# Mutating a minibinder against LolA

The target is the outer membrane lipoprotein carrier protein LolA, from Acidobacteriota.

Target sequence: MRATRLLRSALLLLALAGAGAAPAQPDARAVLAKVSRAYTASPSVSLTFVQQYAPAGFPDTTPETGRLVLQAPDRLRFEYDGAEGKLFTFDGTAGRQYVAADRQMVVRTLTPEERQRLPLLFLEAPDRVLDRFAATAADAANGLSELTLVPKGGDEPRKVTLTATAEGEVKRLVILDREGNRTTFTFTKKESGPRRPASDFTLVPPKGTKVVGG

Starting binder sequence: MVLRFGYGGIGFIPDPDELEEIAEELAEEYGLDEEEFEELKRYLPHLDSLYRARKFLKKLLEER

In silico complex, binder last:
Amino acid sequence: MRATRLLRSALLLLALAGAGAAPAQPDARAVLAKVSRAYTASPSVSLTFVQQYAPAGFPDTTPETGRLVLQAPDRLRFEYDGAEGKLFTFDGTAGRQYVAADRQMVVRTLTPEERQRLPLLFLEAPDRVLDRFAATAADAANGLSELTLVPKGGDEPRKVTLTATAEGEVKRLVILDREGNRTTFTFTKKESGPRRPASDFTLVPPKGTKVVGG
Amino acid sequence: MVLRFGYGGIGFIPDPDELEEIAEELAEEYGLDEEEFEELKRYLPHLDSLYRARKFLKKLLEER
Repeated sequence: MRATRLLRSALLLLALAGAGAAPAQPDARAVLAKVSRAYTASPSVSLTFVQQYAPAGFPDTTPETGRLVLQAPDRLRFEYDGAEGKLFTFDGTAGRQYVAADRQMVVRTLTPEERQRLPLLFLEAPDRVLDRFAATAADAANGLSELTLVPKGGDEPRKVTLTATAEGEVKRLVILDREGNRTTFTFTKKESGPRRPASDFTLVPPKGTKVVGG
Repeated sequence: MVLRFGYGGIGFIPDPDELEEIAEELAEEYGLDEEEFEELKRYLPHLDSLYRARKFLKKLLEER
């Protein structure tokens, strides 16, 4: 008689405890925190990448390869392997594009919208990212987590998806712009490094380079 | 000039007039009719350097 009531109460308590367990989905803020720590723990990080650009309504093309250097809080440098000798840098205010084959450099102060197109979210504090994006996370293959970011105000980009290890190392980054064009980065190597000199992000072009601004 | 990703990566899209000049030169070289030329021009917003633009469009035309 008393044992039956205790069993029902114990089962109810176990059910409530089980029902209080976290959903199967990982915590998006926790994923962002792991990523931010992984990419800001060293003065700089160099990423080897494969980049595929897939515009809406067009066939895929040969991917680009290169390196992406990130330096907190807001510096980046793209070094593309292609024959044109392309570099792109951001120094926190201005973007610079150098194309050796064209003997041309473009220098422009980036708008807030243009800055949001840069893959700087690795360096941002989670609260800053969550201020701008609705974020969800899910388990992915091979013990990875997938984080999906959708802008709250309809800003660029339309959607960002990243896939990360439990330690916060990003393996894949997908950027979908408002026009439906998709850029996919696959990161094949992550290397911690020293603080880079400012000239790595402000570029001085070789003599004979045509410099244009906006 | 607009910063975006393109076929050659992140960059500032070149001057539309310079891109169109390349497309016009290639249209003449490959004998494109009006429809083919308009289709070729649809690619211009996705090109991130003049060097890449010439090579990309030429390869595209040779494969058609």

Every structure and binding outcome here comes from computational prediction, and none is measured.

## 1. Binder positions 3 and 5

Q: What does Leu3→Phe/Phe5→Leu do in the binder's first strand?

A: The mutant scores far below the starting design, which remains the running best. Phe3 keeps much of Leu3's packing but loses the target's Leu118 and a backbone hydrogen bond to its Glu114. Phe5 rests against the target's Tyr53, Ile175, Thr183 and Phe185, while Leu5 reaches neither aromatic residue. Leucine may underfill this site, though either mutation could be responsible.

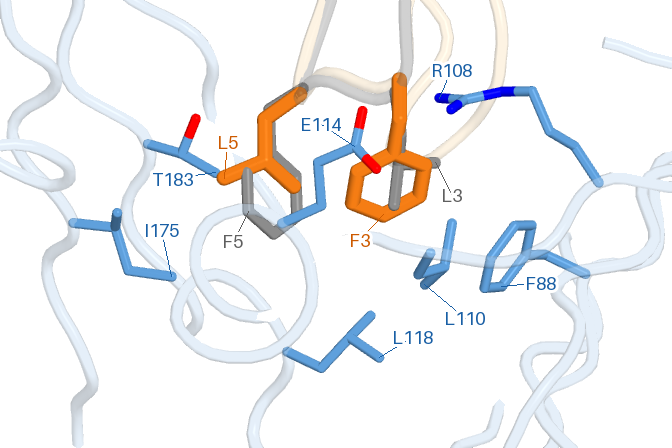
Leu3→Phe/Phe5→Leu near the target's Phe88, Leu110, Ile175 and Thr183, with old side chains gray, new ones orange and target residues blue. Each close-up shows one of several predicted models, with close polar atoms joined by dashes; the description keeps to bonds found in a majority of the models.

## 2. Binder positions 10 and 12

Q: How does the second strand respond to Ile10→Glu/Phe12→Tyr?

A: The mutant scores about level with the running best and is not kept. Ile10 packs against the target's Phe78 and Phe88, whereas Glu10 makes no lasting contact. Tyr12 retains Phe12's packing on the target's Phe88, Gly95, Gln97, Val106, Arg108 and Leu110, and trades a backbone hydrogen bond to Gln97 for bonds to the backbone of Gly95 and Arg108. The binder also shifts, so gains may be masking losses.

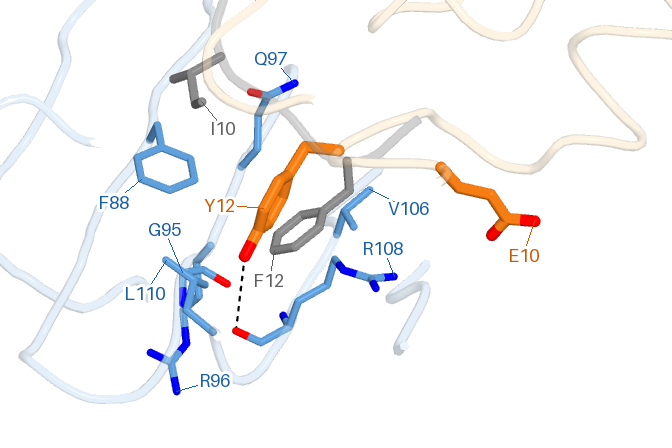
Ile10→Glu/Phe12→Tyr with the target's Phe88, Gly95, Gln97 and Arg108.

## 3. Binder positions 2 and 49

Q: What follows from Val2→Lys/Ser49→Asn, in the first strand and the loop before the third helix?

A: This mutant is superior by the score and becomes the running best, so both mutations carry forward. Val2 only grazes the target's Glu114 and Arg117, and Lys2 is similarly distant from Arg108 and Glu114. Asn49 packs on the target's Val99 as serine does. These contacts do not explain the gain, and neither mutation can be credited alone.

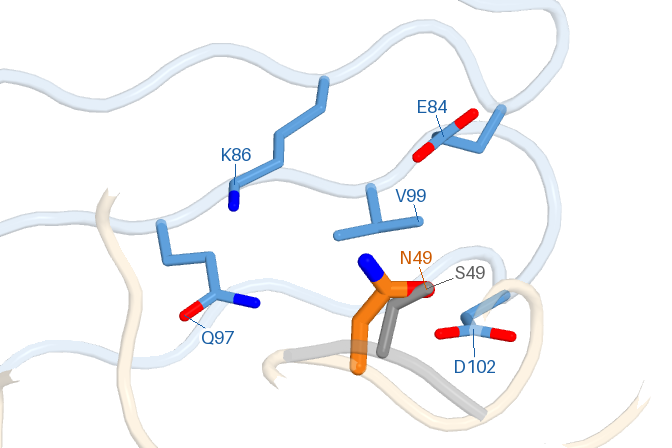
Ser49→Asn with the target's Gln97, Val99 and Asp102.

## 4. Binder position 7

Q: How does Tyr7→Asn fare in the loop between the strands?

A: It is computed to be strongly unfavorable. Tyr7 lies against the target's Tyr53, Pro55 and Thr61, but Asn7 touches only Thr61. The binder's Asp48 also loses its backbone hydrogen bond to the target's Gln97. A small amide probably cannot replace the broad face that an aromatic ring offers to tyrosine and proline.

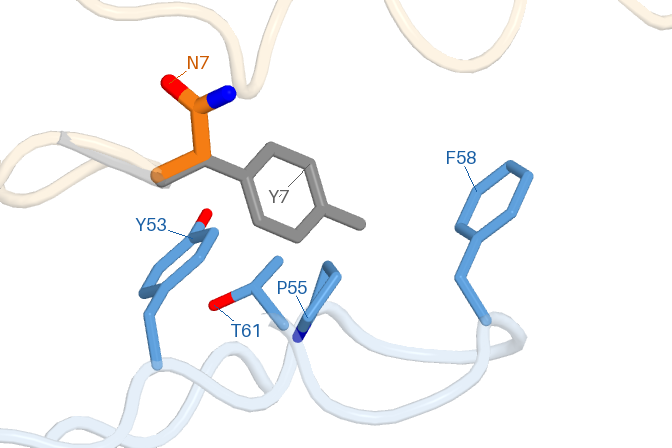
Tyr7→Asn with the target's Tyr53, Pro55 and Thr61.

## 5. Binder position 51

Q: What is the effect of Tyr51→His in the third helix?

A: The mutant is expected to be a weaker binder than the running best. Both residues pack on the target's Glu84 and Ala101 and form a backbone hydrogen bond to its Asp102. Histidine may fit that surface less well, but the contacts show no clear cause.

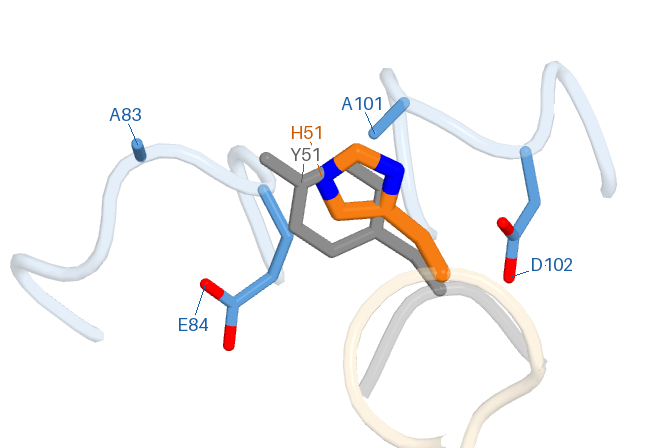
Tyr51→His with the target's Glu84, Ala101 and Asp102.

## 6. Binder position 12

Q: What happens with Phe12→Trp in the second strand?

A: The score is essentially unchanged, and Phe12 stays. Tryptophan preserves nearly all the packing, including the target's Phe88, Val106 and Leu110, and adds a hydrogen bond to its Glu114. The binder's Met1 meanwhile loses its contacts with the target's Val106 and Arg108. The site appears to have room for a larger ring without rewarding it.

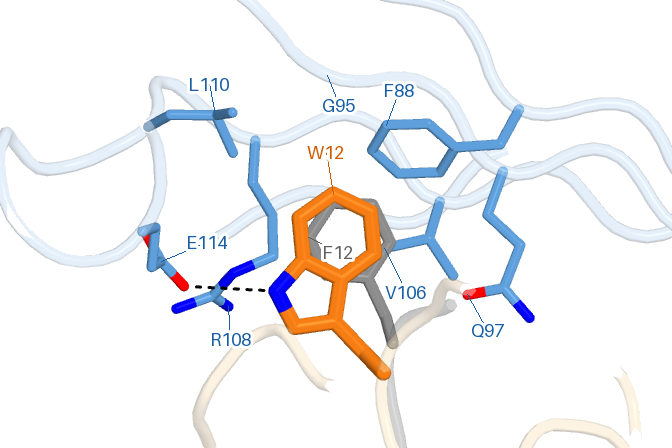
Phe12→Trp with the target's Phe88, Val106, Leu110 and Glu114.

## 7. Binder position 52

Q: Where does Arg52→Gln, in the third helix, leave the design?

A: It scores above the running best and takes its place. Arg52 forms salt bridges with the target's Glu64 and Glu84, while neutral Gln52 simply hydrogen-bonds to Glu84. Nearby, the binder's Asp48 gains a hydrogen bond to the target's Gln97. Exposed salt bridges often contribute little because water competes for the charges, so a shorter side chain may let this region settle better.

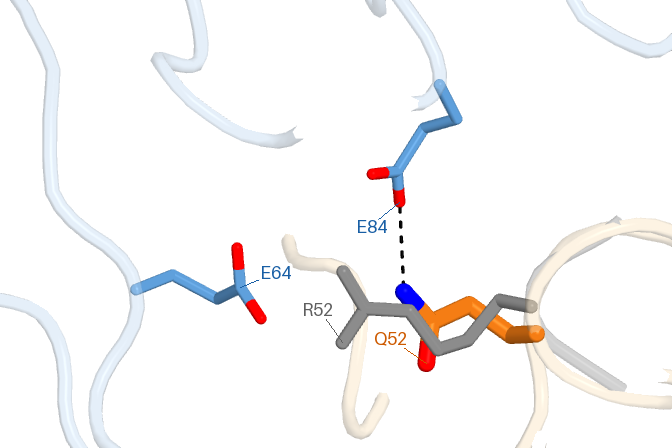
Arg52→Gln with the target's Glu64 and Glu84.

## 8. Binder position 5

Q: What does Phe5→Tyr change in the first strand?

A: The mutation is computed to be roughly neutral and is not adopted. Tyr5 keeps the packing on the target's Tyr53, Ile175, Thr183 and Phe185, and adds hydrogen bonds involving Tyr53 and the backbone of Arg117. The shared ring seems to do the work, with the new bonds perhaps only repaying the cost of taking a hydroxyl out of water.

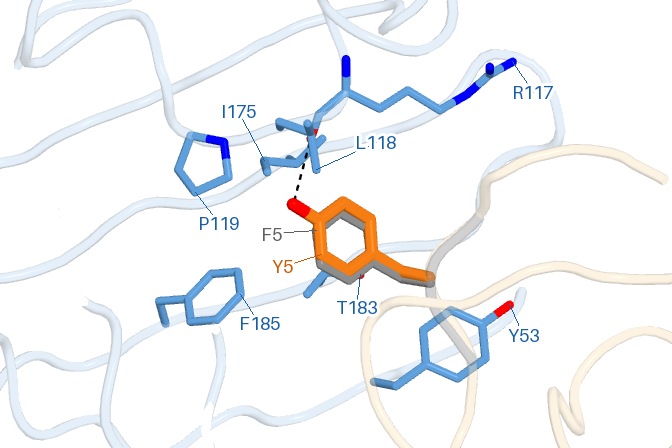
Phe5→Tyr with the target's Tyr53, Arg117, Ile175 and Phe185.

## 9. Binder positions 12 and 43

Q: How does Phe12→Leu/Tyr43→Trp, in the second strand and second helix, compare?

A: It is far inferior by the score. Leu12 no longer reaches the target's Arg108 and Leu110. Trp43 keeps tyrosine's contact with the target's Phe58 and adds Pro59. Elsewhere, the salt bridge from the binder's Arg4 to the target's Glu179 disappears. Reduced packing at position 12 is a plausible cause, although the pairing leaves that open.

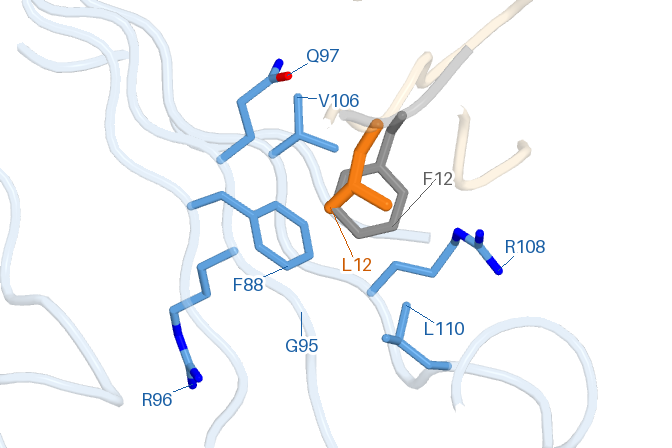
Phe12→Leu with the target's Phe88, Val106, Arg108 and Leu110.

## 10. Binder position 6

Q: What comes of Gly6→Tyr in the loop between the strands?

A: The mutant scores below the running best. Like glycine, Tyr6 only brushes the target's Gln51 and Tyr53. The binder's Arg4 exchanges its salt bridge to the target's Glu179 for a hydrogen bond to Tyr53, and the binder's Gln52 lets go of the target's Glu84. The loop may depend on glycine's backbone freedom, and the added ring finds little to pack against.

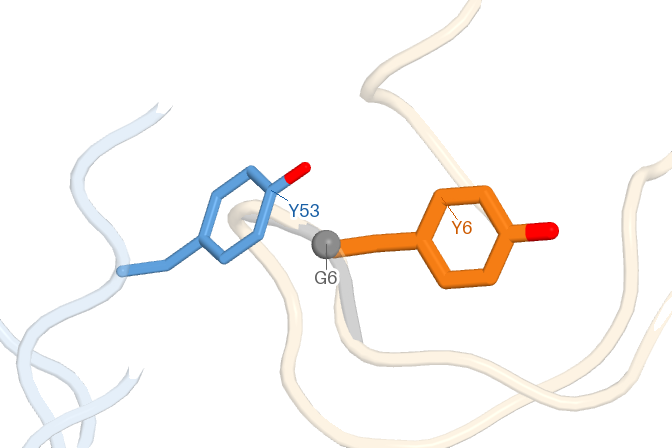
Gly6→Tyr with the target's Tyr53.

## 11. Binder positions 49 and 51

Q: What about Asn49→Gly/Tyr51→Trp, around the start of the third helix?

A: A weaker binder is expected. Gly49 gives up asparagine's packing on the target's Val99, and the binder's Asp48 loses a hydrogen bond to the target's Gln97. Trp51 repeats tyrosine's contacts with the target's Glu84, Ala101 and Asp102. Glycine may loosen the loop, but a poorer fit of tryptophan is also possible.

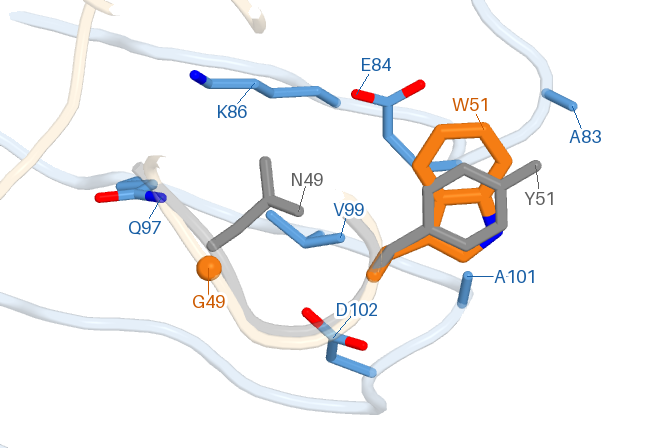
Asn49→Gly/Tyr51→Trp with the target's Glu84, Val99, Ala101 and Asp102.

## 12. Binder position 12

Q: How is Phe12→His received in the second strand?

A: It scores far below the running best. His12 retains the backbone hydrogen bond to the target's Gln97 and packing on Val106 and Arg108, but loses Phe88, Gly95 and Leu110. Since tryptophan is tolerated, this largely nonpolar site probably needs a bigger, more hydrophobic ring than histidine supplies.

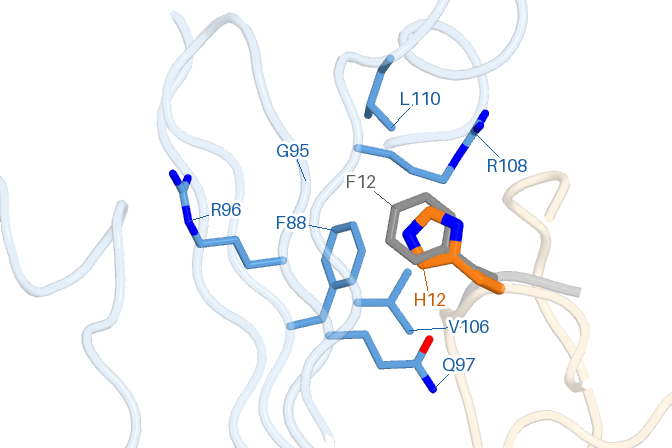
Phe12→His with the target's Phe88, Gln97, Val106 and Leu110.

## 13. Binder positions 43 and 50

Q: What results from Tyr43→Trp/Leu50→Ala in the second and third helices?

A: The pair is computed to be unfavorable. Trp43 again extends its packing from the target's Phe58 to Pro59, and Ala50 preserves leucine's backbone hydrogen bond to the target's Asp102. Farther away, the binder's Ile10 loses the target's Leu118. The contacts at the mutated positions offer no explanation, and the two effects cannot be separated.

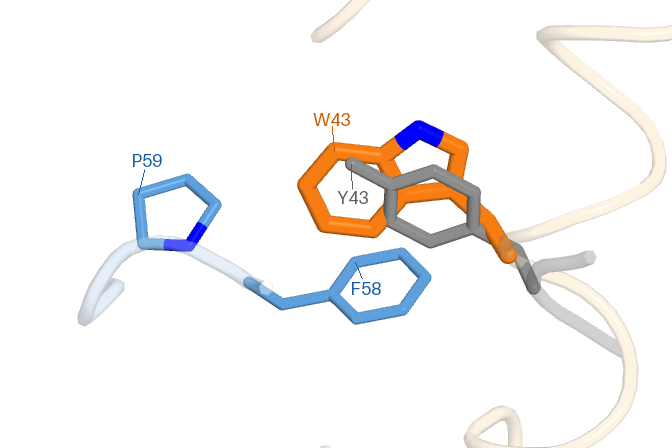
Tyr43→Trp with the target's Phe58 and Pro59.

## 14. Binder positions 12 and 48

Q: What does Phe12→Leu/Asp48→Tyr do to the second strand and the loop before the third helix?

A: The mutant is expected to be a much weaker binder. Leu12's packing shrinks to the target's Phe88 and Val106. Tyr48 packs on the target's Lys86 and Gln97 and hydrogen-bonds to Glu84, but cannot form aspartate's salt bridge to Lys86. Both mutants carrying Leu12 fall sharply, which casts suspicion on leucine, though the lost charge may also matter.

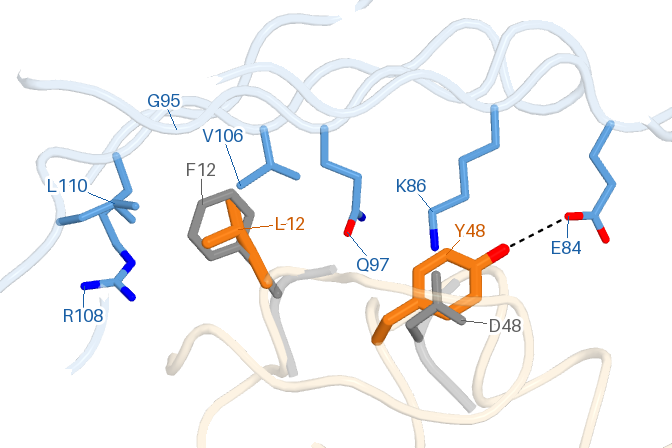
Phe12→Leu/Asp48→Tyr with the target's Glu84, Lys86, Gln97 and Val106.

## 15. Binder positions 8 and 12

Q: How does Gly8→Ala/Phe12→Tyr fare in the second strand and the loop leading into it?

A: By the score, it is markedly inferior. Gly8 forms a backbone hydrogen bond to the target's Lys86, while Ala8 scarcely touches it. Tyr12 bonds to the backbone of the target's Gly95 but loses Leu110 and the backbone bond to Gln97. Tyr12 is tolerated in mutant 2, so alanine distorting the turn is a reasonable suspicion, although that mutant has another partner mutation and a shifted position.

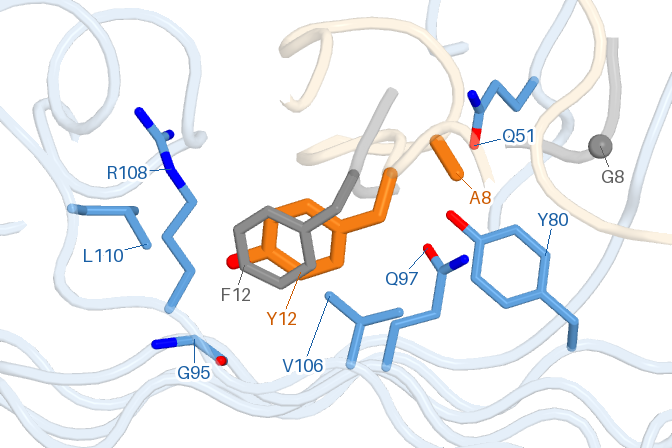
Gly8→Ala/Phe12→Tyr with the target's Tyr80, Gly95, Gln97 and Leu110.

## 16. Binder position 5

Q: What does Phe5→Ser do in the first strand?

A: It is computed to be highly unfavorable. The packing on the target's Tyr53, Ile175, Thr183 and Phe185 vanishes, and serine only skims nearby polar residues. The binder's Arg4 and Tyr7 also lose the target's Glu179 and Pro55, respectively. Together with the tyrosine and leucine mutants, this suggests that an aromatic ring here anchors the strand.

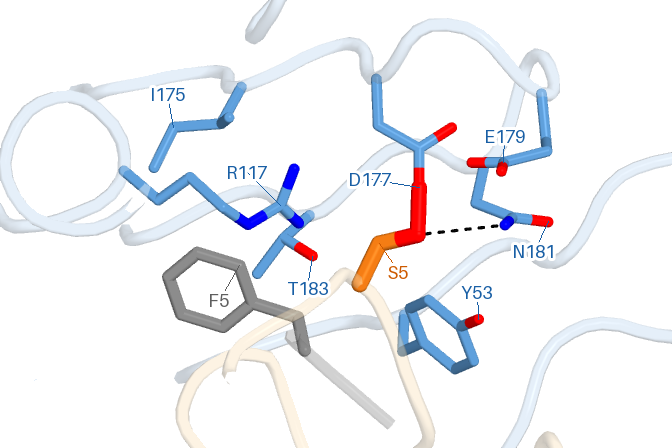
Phe5→Ser with the target's Tyr53, Ile175, Glu179 and Thr183.

## The final design and what LolA wants

The best design overall is mutant 7, carrying Val2→Lys/Ser49→Asn/Arg52→Gln. It scores far above the starting design, and its interface is predicted with confidence.

Final binder sequence: MKLRFGYGGIGFIPDPDELEEIAEELAEEYGLDEEEFEELKRYLPHLDNLYQARKFLKKLLEER

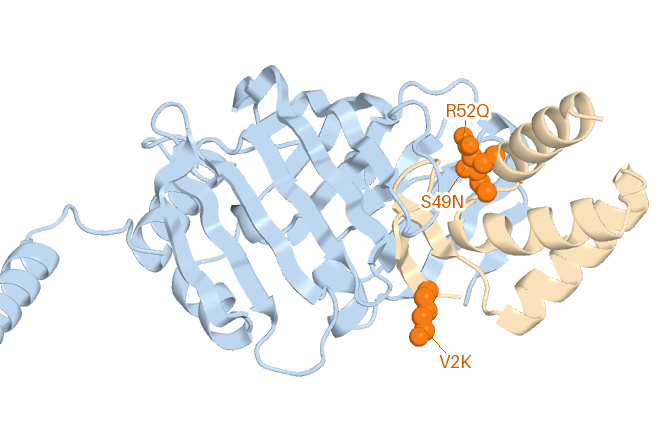
The final complex, with the target pale blue, the binder pale orange and the side chains changed from the start as orange spheres.

The predictions favor aromatic side chains at binder positions 5, 7 and 12. Phenylalanine or tyrosine at 5 suits the target's Tyr53, Ile175 and Phe185. Tyrosine at 7 covers its Tyr53 and Pro55, and phenylalanine or tryptophan at 12 fills the site by its Phe88, Val106 and Leu110. The binder's Leu3 and Ile10 add nonpolar packing, though neither is tested alone and one mutant tolerates Glu10.

Around the third helix, the predictions favor the binder's Tyr51 over histidine and Gln52 over arginine. Asn49 arrives together with Lys2, and Asp48 retains its salt bridge to the target's Lys86.

The changes to avoid, as modelled, are smaller side chains at the aromatic anchors, a bulky replacement for the binder's Gly6 and probably the loss of its Gly8. Added hydrogen bonds at positions 5 and 12 bring no predicted gain, so preserving the ring packing comes first.